Biochemist: The target is a thioredoxin family protein from Hyalangium: MSGKPQEVNGEALARAVASSPVPVLVDLWAPWCAPCRAATPVVEAVGKAQAGRLLVLKLNTDEHPQAASALGVRGIPTFVVYAQGREVARRSGLMPRAEMERWVMEAQGGSAGMRT

The starting binder is a nanobody: QVQLVESGGGLVQAGGSLRLSCAASGYTSSIQRVGWFRQAPGKEREGVAAMIIGYGTTLYADSVKGRFTISRDKGKNTVYLQMDSLKPEDTATYYCAAYVSSSEDILELQWGQGTQVTVSS

How does it sit?

Structural biologist: All the structures and binding effects we discuss are computed, not measured. Numbering is sequential along each chain, with no antibody scheme.

The binder's CDR3 loop makes backbone-to-backbone hydrogen bonds from Asp105, Leu107 and Leu109 to target Leu94, Ile76 and Arg74, respectively. Binder Gln32, Arg33, Ile52, Tyr99 and Leu107 surround target Trp32, and Arg33 also forms a salt bridge with target Asp62. From the framework, Arg45 and Glu46 reach target Ser69 and Gln66.

Biochemist: What happens with Y99L/D105S/L107F?

Structural biologist: Tyr99 touches target Trp32, Gly75 and Ile76, Asp105 meets target Leu94, and Leu107 rests on target Trp32 and Cys33. The variant ranks lower, so the starting design remains the incumbent, our best so far. Phe107 adds target Pro35, but Leu99 keeps only Trp32, and Ser105 only its backbone bond. The lost packing may outweigh the gain.

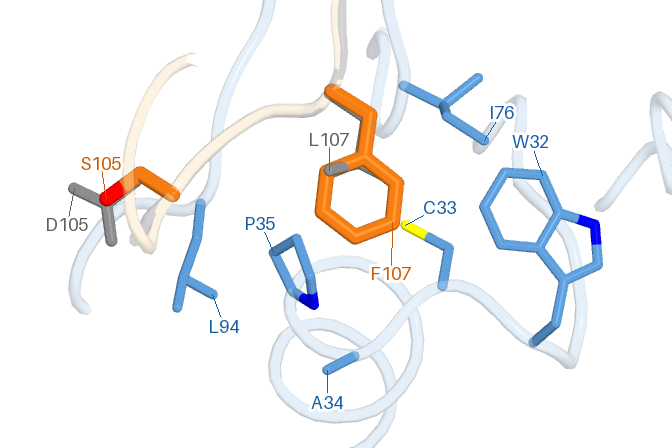
L107F and D105S near target Trp32, Pro35 and Leu94, with old side chains gray, new ones orange and target residues blue. Throughout, dashed lines are the polar contacts of just the one model drawn; the text counts only contacts that most of the models share.

Biochemist: And V34I/E104P/L107F?

Structural biologist: Binder Val34 has no steady contact, Glu104 grazes target Pro35, and Leu107 sits as before. Predicted binding is improved, making this the incumbent. Ile34 and Pro104 add no contacts, while Phe107 reaches Pro35 and binder Ile106 loses target Gly75. The ring may cover more nonpolar surface and proline may stiffen the loop, but no replacement can take individual credit.

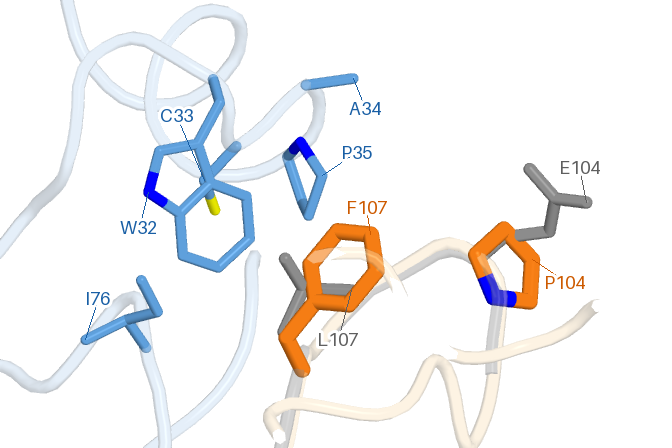
L107F and E104P beside target Trp32, Cys33 and Pro35.

Biochemist: What does D105F do to that design?

Structural biologist: Asp105 lies against target Leu94 and bonds to its backbone. This variant ranks far lower. No reliable pose emerges, so I can only suggest that the site tolerates a bulky ring, or loss of the charge, poorly.

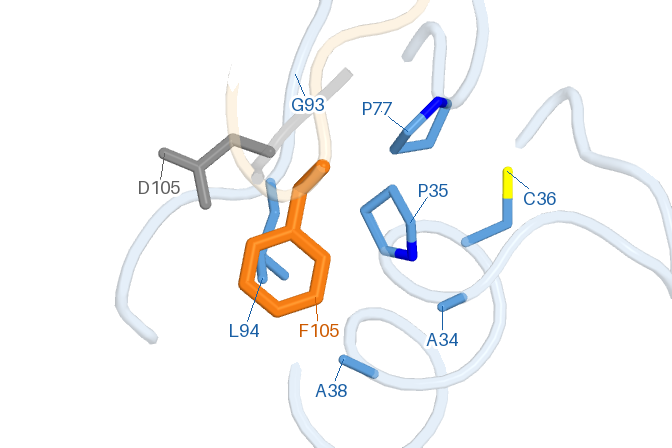
D105F laid onto the earlier pose, near target Pro35 and Leu94.

Biochemist: How about I106W?

Structural biologist: Ile106 rests on target Ser92 and Gly93. Tryptophan gives a poorer predicted binder. It keeps both contacts and adds target Gly75, so the contacts alone don't explain the decline.

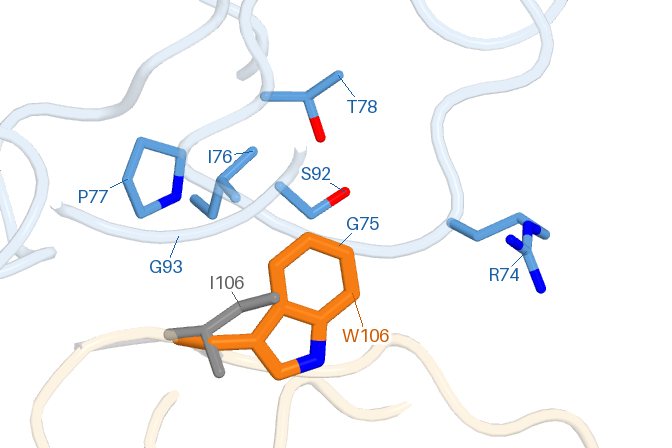
I106W beside target Gly75, Ser92 and Gly93.

Biochemist: And F107Y?

Structural biologist: Phe107 covers target Trp32, Cys33 and Pro35, with a backbone bond to Ile76. Predicted binding is essentially unchanged, and the incumbent keeps phenylalanine. Tyrosine makes the same contacts, suggesting that its hydroxyl is tolerated but adds little.

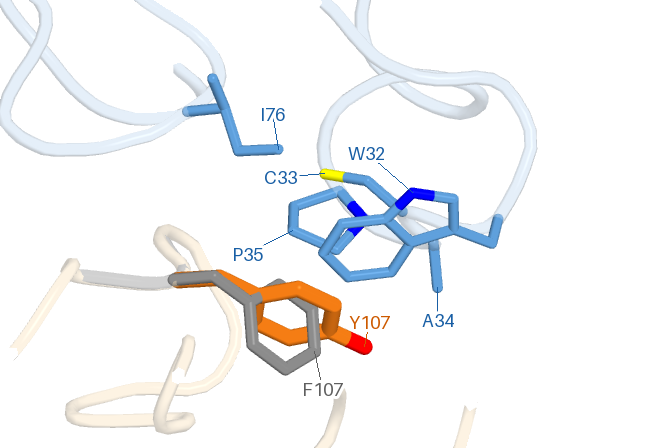
F107Y against target Trp32, Cys33 and Pro35.

Biochemist: What about L109W?

Structural biologist: Leu109 lies along target Arg74, their backbones hydrogen bonded. The variant underperforms badly in silico. It has no dependable pose, perhaps because the indole is too large for this site.

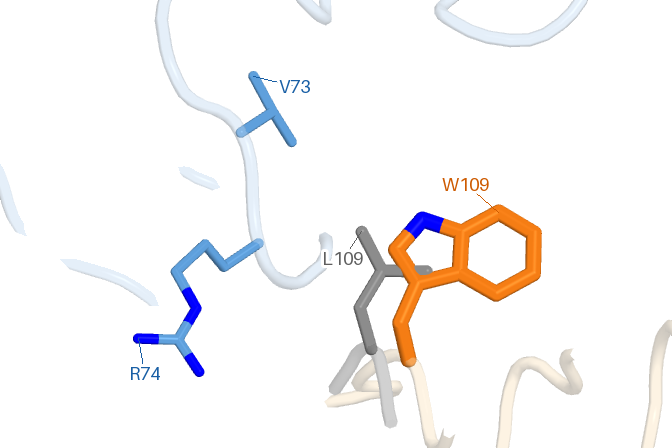
L109W near target Val73 and Arg74.

Biochemist: And L109V?

Structural biologist: Starting from the same leucine on target Arg74, predicted binding is reduced. Valine preserves both the bond and the contact, though its shorter, beta-branched side chain may fit less well along arginine's nonpolar stem.

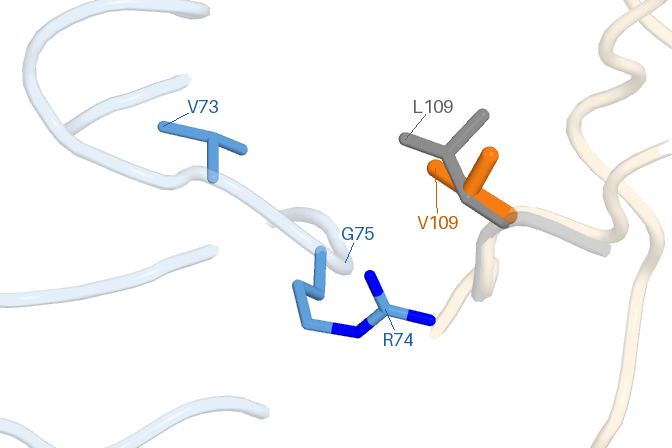
L109V beside target Val73, Arg74 and Gly75.

Biochemist: How does D105W fare?

Structural biologist: It replaces the aspartate on target Leu94, and ranks much lower. Trp105 retains the backbone bond and packing, so no lost contact accounts for that. As with phenylalanine, added bulk or lost charge could be responsible.

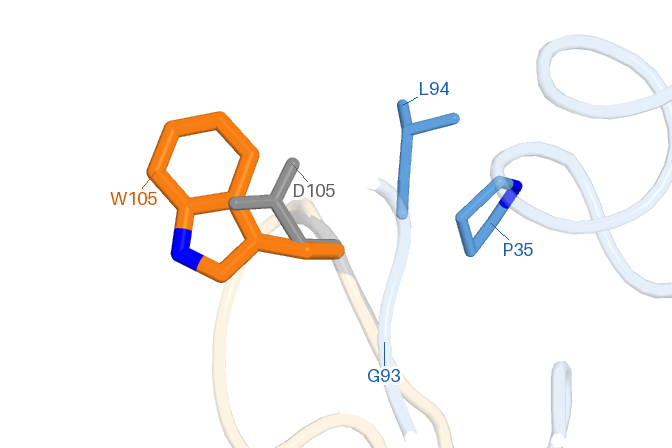
D105W near target Pro35, Gly93 and Leu94.

Biochemist: What comes of I52T/Y99K/L109E?

Structural biologist: Ile52 and Tyr99 flank target Trp32, and Leu109 holds target Arg74. Predicted binding is greatly reduced. The binder adopts a different pose: Thr52 meets target Pro65, Lys99 forms a salt bridge with target Glu63, and Glu109 has no steady partner. Making these positions polar probably undermines the original nonpolar fit.

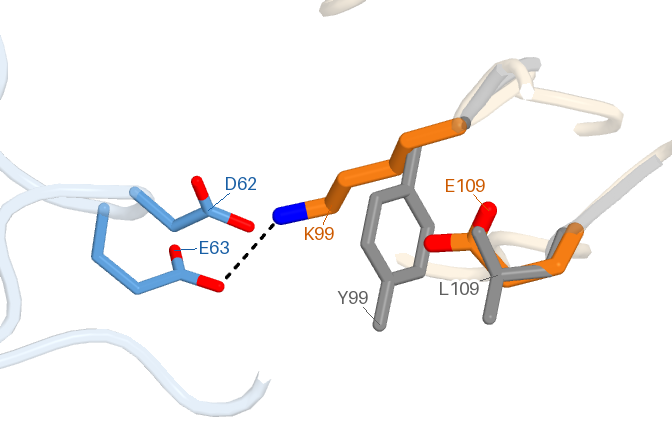
Y99K and L109E with target Asp62 and Glu63, the old binder laid onto the new pose.

Biochemist: And L109F?

Structural biologist: Here again leucine starts against target Arg74. The result is a much poorer predicted binder, although Phe109 keeps the bond and contact. Taken with valine and tryptophan, this suggests that leucine's shape matters beyond its hydrophobicity.

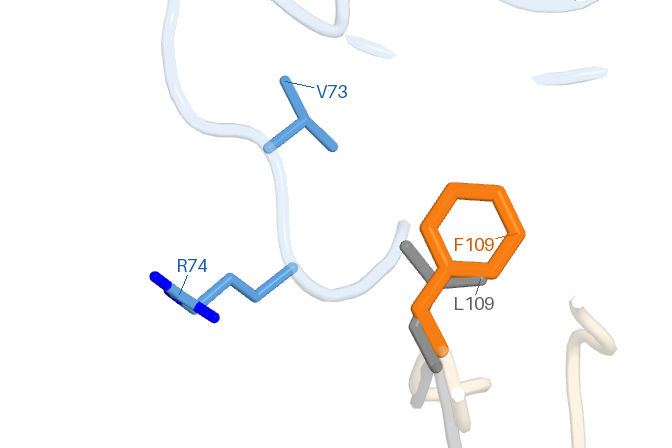
L109F beside target Val73 and Arg74.

Biochemist: What about Y99T/D105F/L109F?

Structural biologist: The old residues touch the target's Trp32 patch, Leu94 and Arg74, respectively. This combination ranks far lower and cannot be placed with confidence. Both phenylalanines were costly alone, so it says little about threonine.

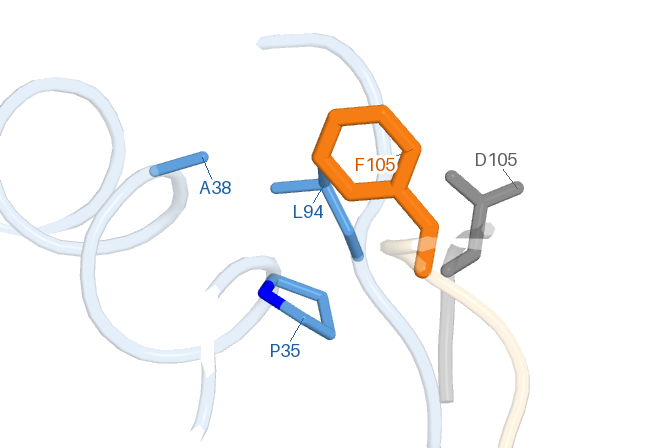
D105F from this variant, laid onto the earlier pose near target Pro35, Ala38 and Leu94.

Biochemist: What does Q32G do?

Structural biologist: Binder Gln32, in CDR1, leans on target Trp32. The variant outperforms the incumbent in silico and takes its place. Glycine hardly reaches the tryptophan, so extra contact isn't the explanation. Removing the side chain may relieve crowding or allow a more comfortable backbone conformation.

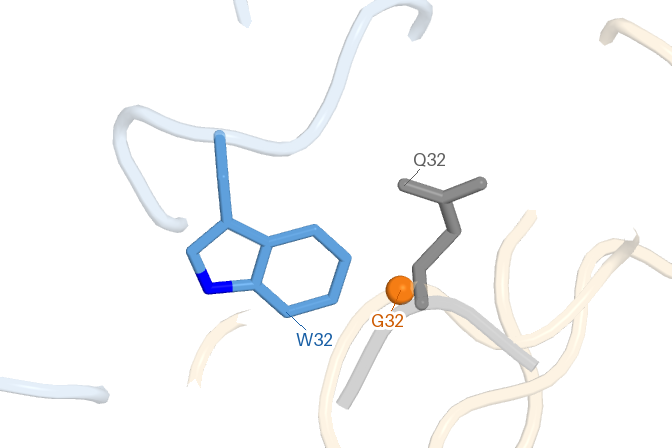
Q32G beside target Trp32.

Biochemist: And G32D/R33Y from there?

Structural biologist: Binder Gly32 skims target Trp32, while Arg33 presses against it and pairs with target Asp62. Predicted binding is sharply reduced, with no trustworthy pose. Tyrosine cannot make that salt bridge, and the new aspartate might repel Asp62, but their effects aren't separable.

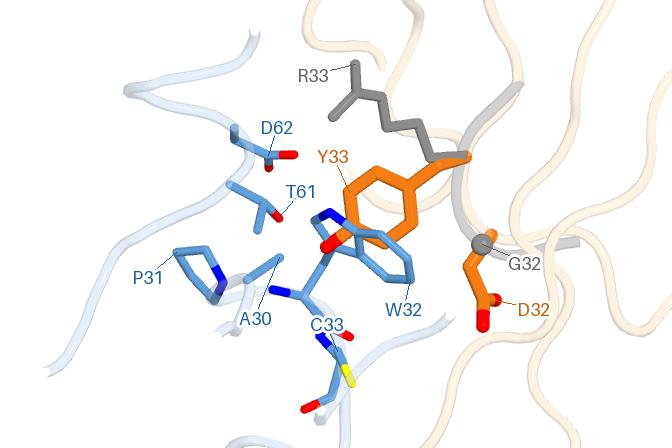
R33Y and G32D laid onto the earlier pose, near target Trp32 and Asp62.

Biochemist: How about Y99R/D105K/L109E?

Structural biologist: These positions meet the target's Trp32 patch, Leu94 and Arg74. The variant ranks much lower, and its placement is uncertain. Charges may be costly where tyrosine and leucine supplied packing, even though glutamate looks like a natural partner for Arg74.

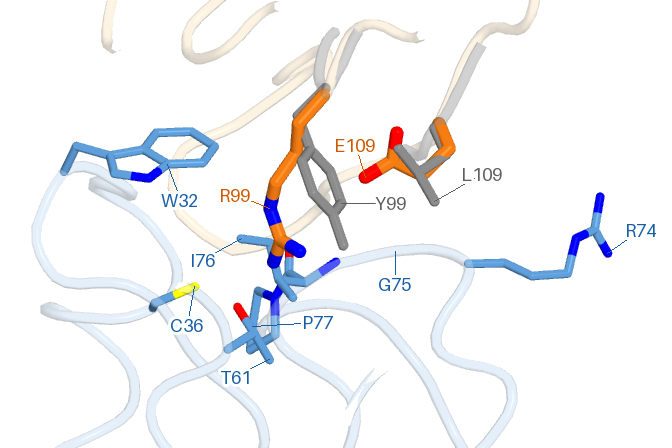
Y99R and L109E laid onto the earlier pose, near target Trp32, Arg74 and Ile76.

Biochemist: And R33L/I52V/Y99I?

Structural biologist: All three old residues touch target Trp32, and Arg33 also pairs with target Asp62. This is a far poorer predicted binder, lacking a convincing pose. Shrinking the side chains around Trp32 while removing the salt bridge plausibly takes away too much support.

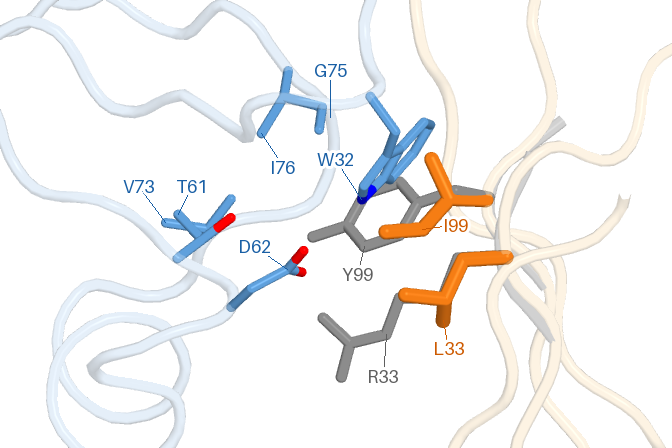
Y99I and R33L laid onto the earlier pose, near target Trp32, Asp62 and Ile76.

Biochemist: What happens with Y99L/S101R?

Structural biologist: Tyr99 contacts target Trp32, Gly75 and Ile76, whereas Ser101 has no steady partner. The pair ranks higher and becomes the incumbent. Leu99 keeps Trp32 and Ile76, Arg101 brushes target Ala34 and Pro35, and binder Tyr55 now reaches Trp32. The loops may settle better around that tryptophan. Y99L also appeared in a lower-ranking combination, so I can't credit it alone.

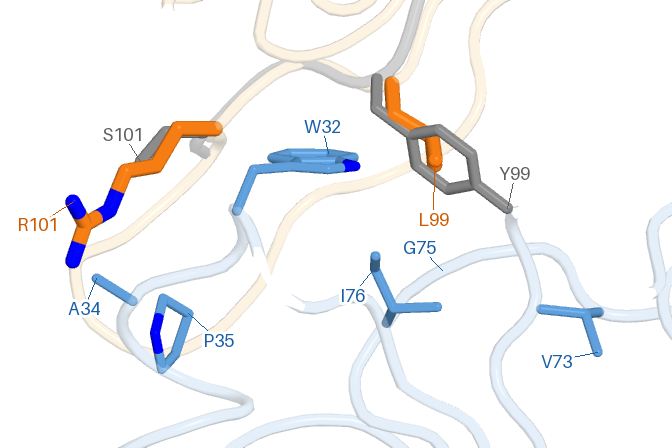
Y99L and S101R near target Trp32, Ala34, Pro35 and Ile76.

Biochemist: And L99W/R101A?

Structural biologist: Leu99 sits on target Trp32 and Ile76, with Arg101 just reaching target Ala34 and Pro35. The variant underperforms in silico. Trp99 adds target Val73, Arg74 and Gly75, and binder Ile106 regains Gly75. However, Ala101 has no steady contact, and binder Arg45 loses its hydrogen bond to target Ser69. The large ring may gain local contacts while shifting the binder elsewhere.

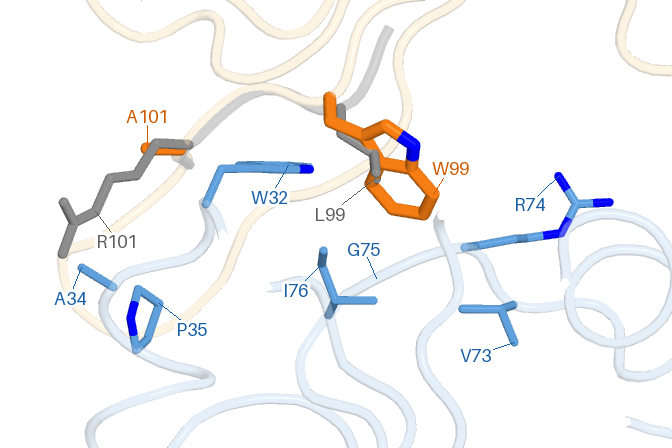
L99W and R101A near target Trp32, Pro35, Arg74 and Ile76.

Biochemist: What does F107Y do in this incumbent?

Structural biologist: Phe107 still covers target Trp32, Cys33 and Pro35. The two designs rank about equally, so phenylalanine stays. Tyrosine preserves the contacts, and binder Arg101 now settles against Pro35 without evident benefit. Either ring seems to suit this surface.

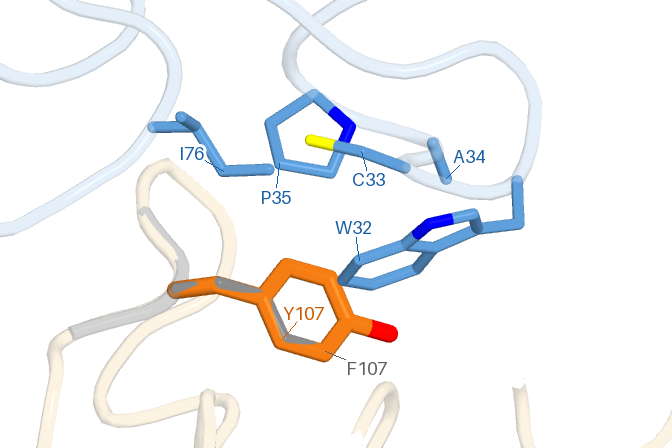
F107Y beside target Trp32, Cys33, Pro35 and Ile76.

Biochemist: And Y55A?

Structural biologist: Tyr55, in CDR2, touches target Trp32. Predicted binding is about the same, and the incumbent stands. Alanine loses the contact, which suggests that it contributes little.

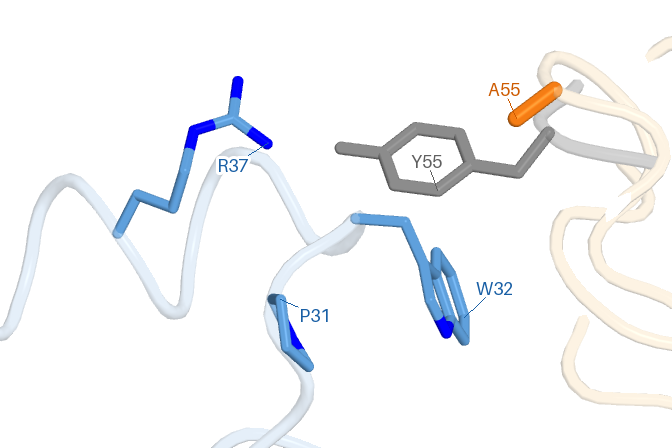
Y55A near target Pro31, Trp32 and Arg37.

Biochemist: Which design is best overall?

Structural biologist: The one carrying Q32G/V34I/Y99L/S101R/E104P/L107F: QVQLVESGGGLVQAGGSLRLSCAASGYTSSIGRIGWFRQAPGKEREGVAAMIIGYGTTLYADSVKGRFTISRDKGKNTVYLQMDSLKPEDTATYYCAALVRSSPDIFELQWGQGTQVTVSS

It ranks far higher than the start, and its interface is predicted with confidence.

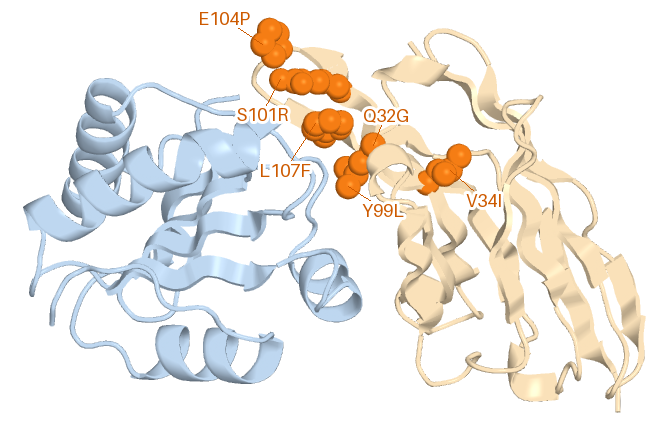
The final complex, with the target pale blue, the binder pale orange and side chains that differ from the start as orange spheres.

Biochemist: What does this target want from a binder?

Structural biologist: The predictions favor a CDR3 whose backbone bonds to target Leu94, Ile76 and Arg74, with closely fitted side chains. On the binder, that means aspartate at 105, isoleucine over tryptophan at 106, phenylalanine or tyrosine at 107, and leucine at 109.

Around target Trp32, they favor glycine at binder position 32. The best design also has nonpolar packing from Ile52 and Leu99, the latter introduced with Arg101, and keeps Arg33 paired with target Asp62, though none of these was changed alone. Binder Tyr55 appears dispensable.

They disfavor aromatic rings at 105 or 109, and combinations that put charges at 99 and 109 or give up Arg33. Extra contacts alone are a poor guide, since variants with tryptophan at 99 or 106 touch more of the target locally and still rank lower.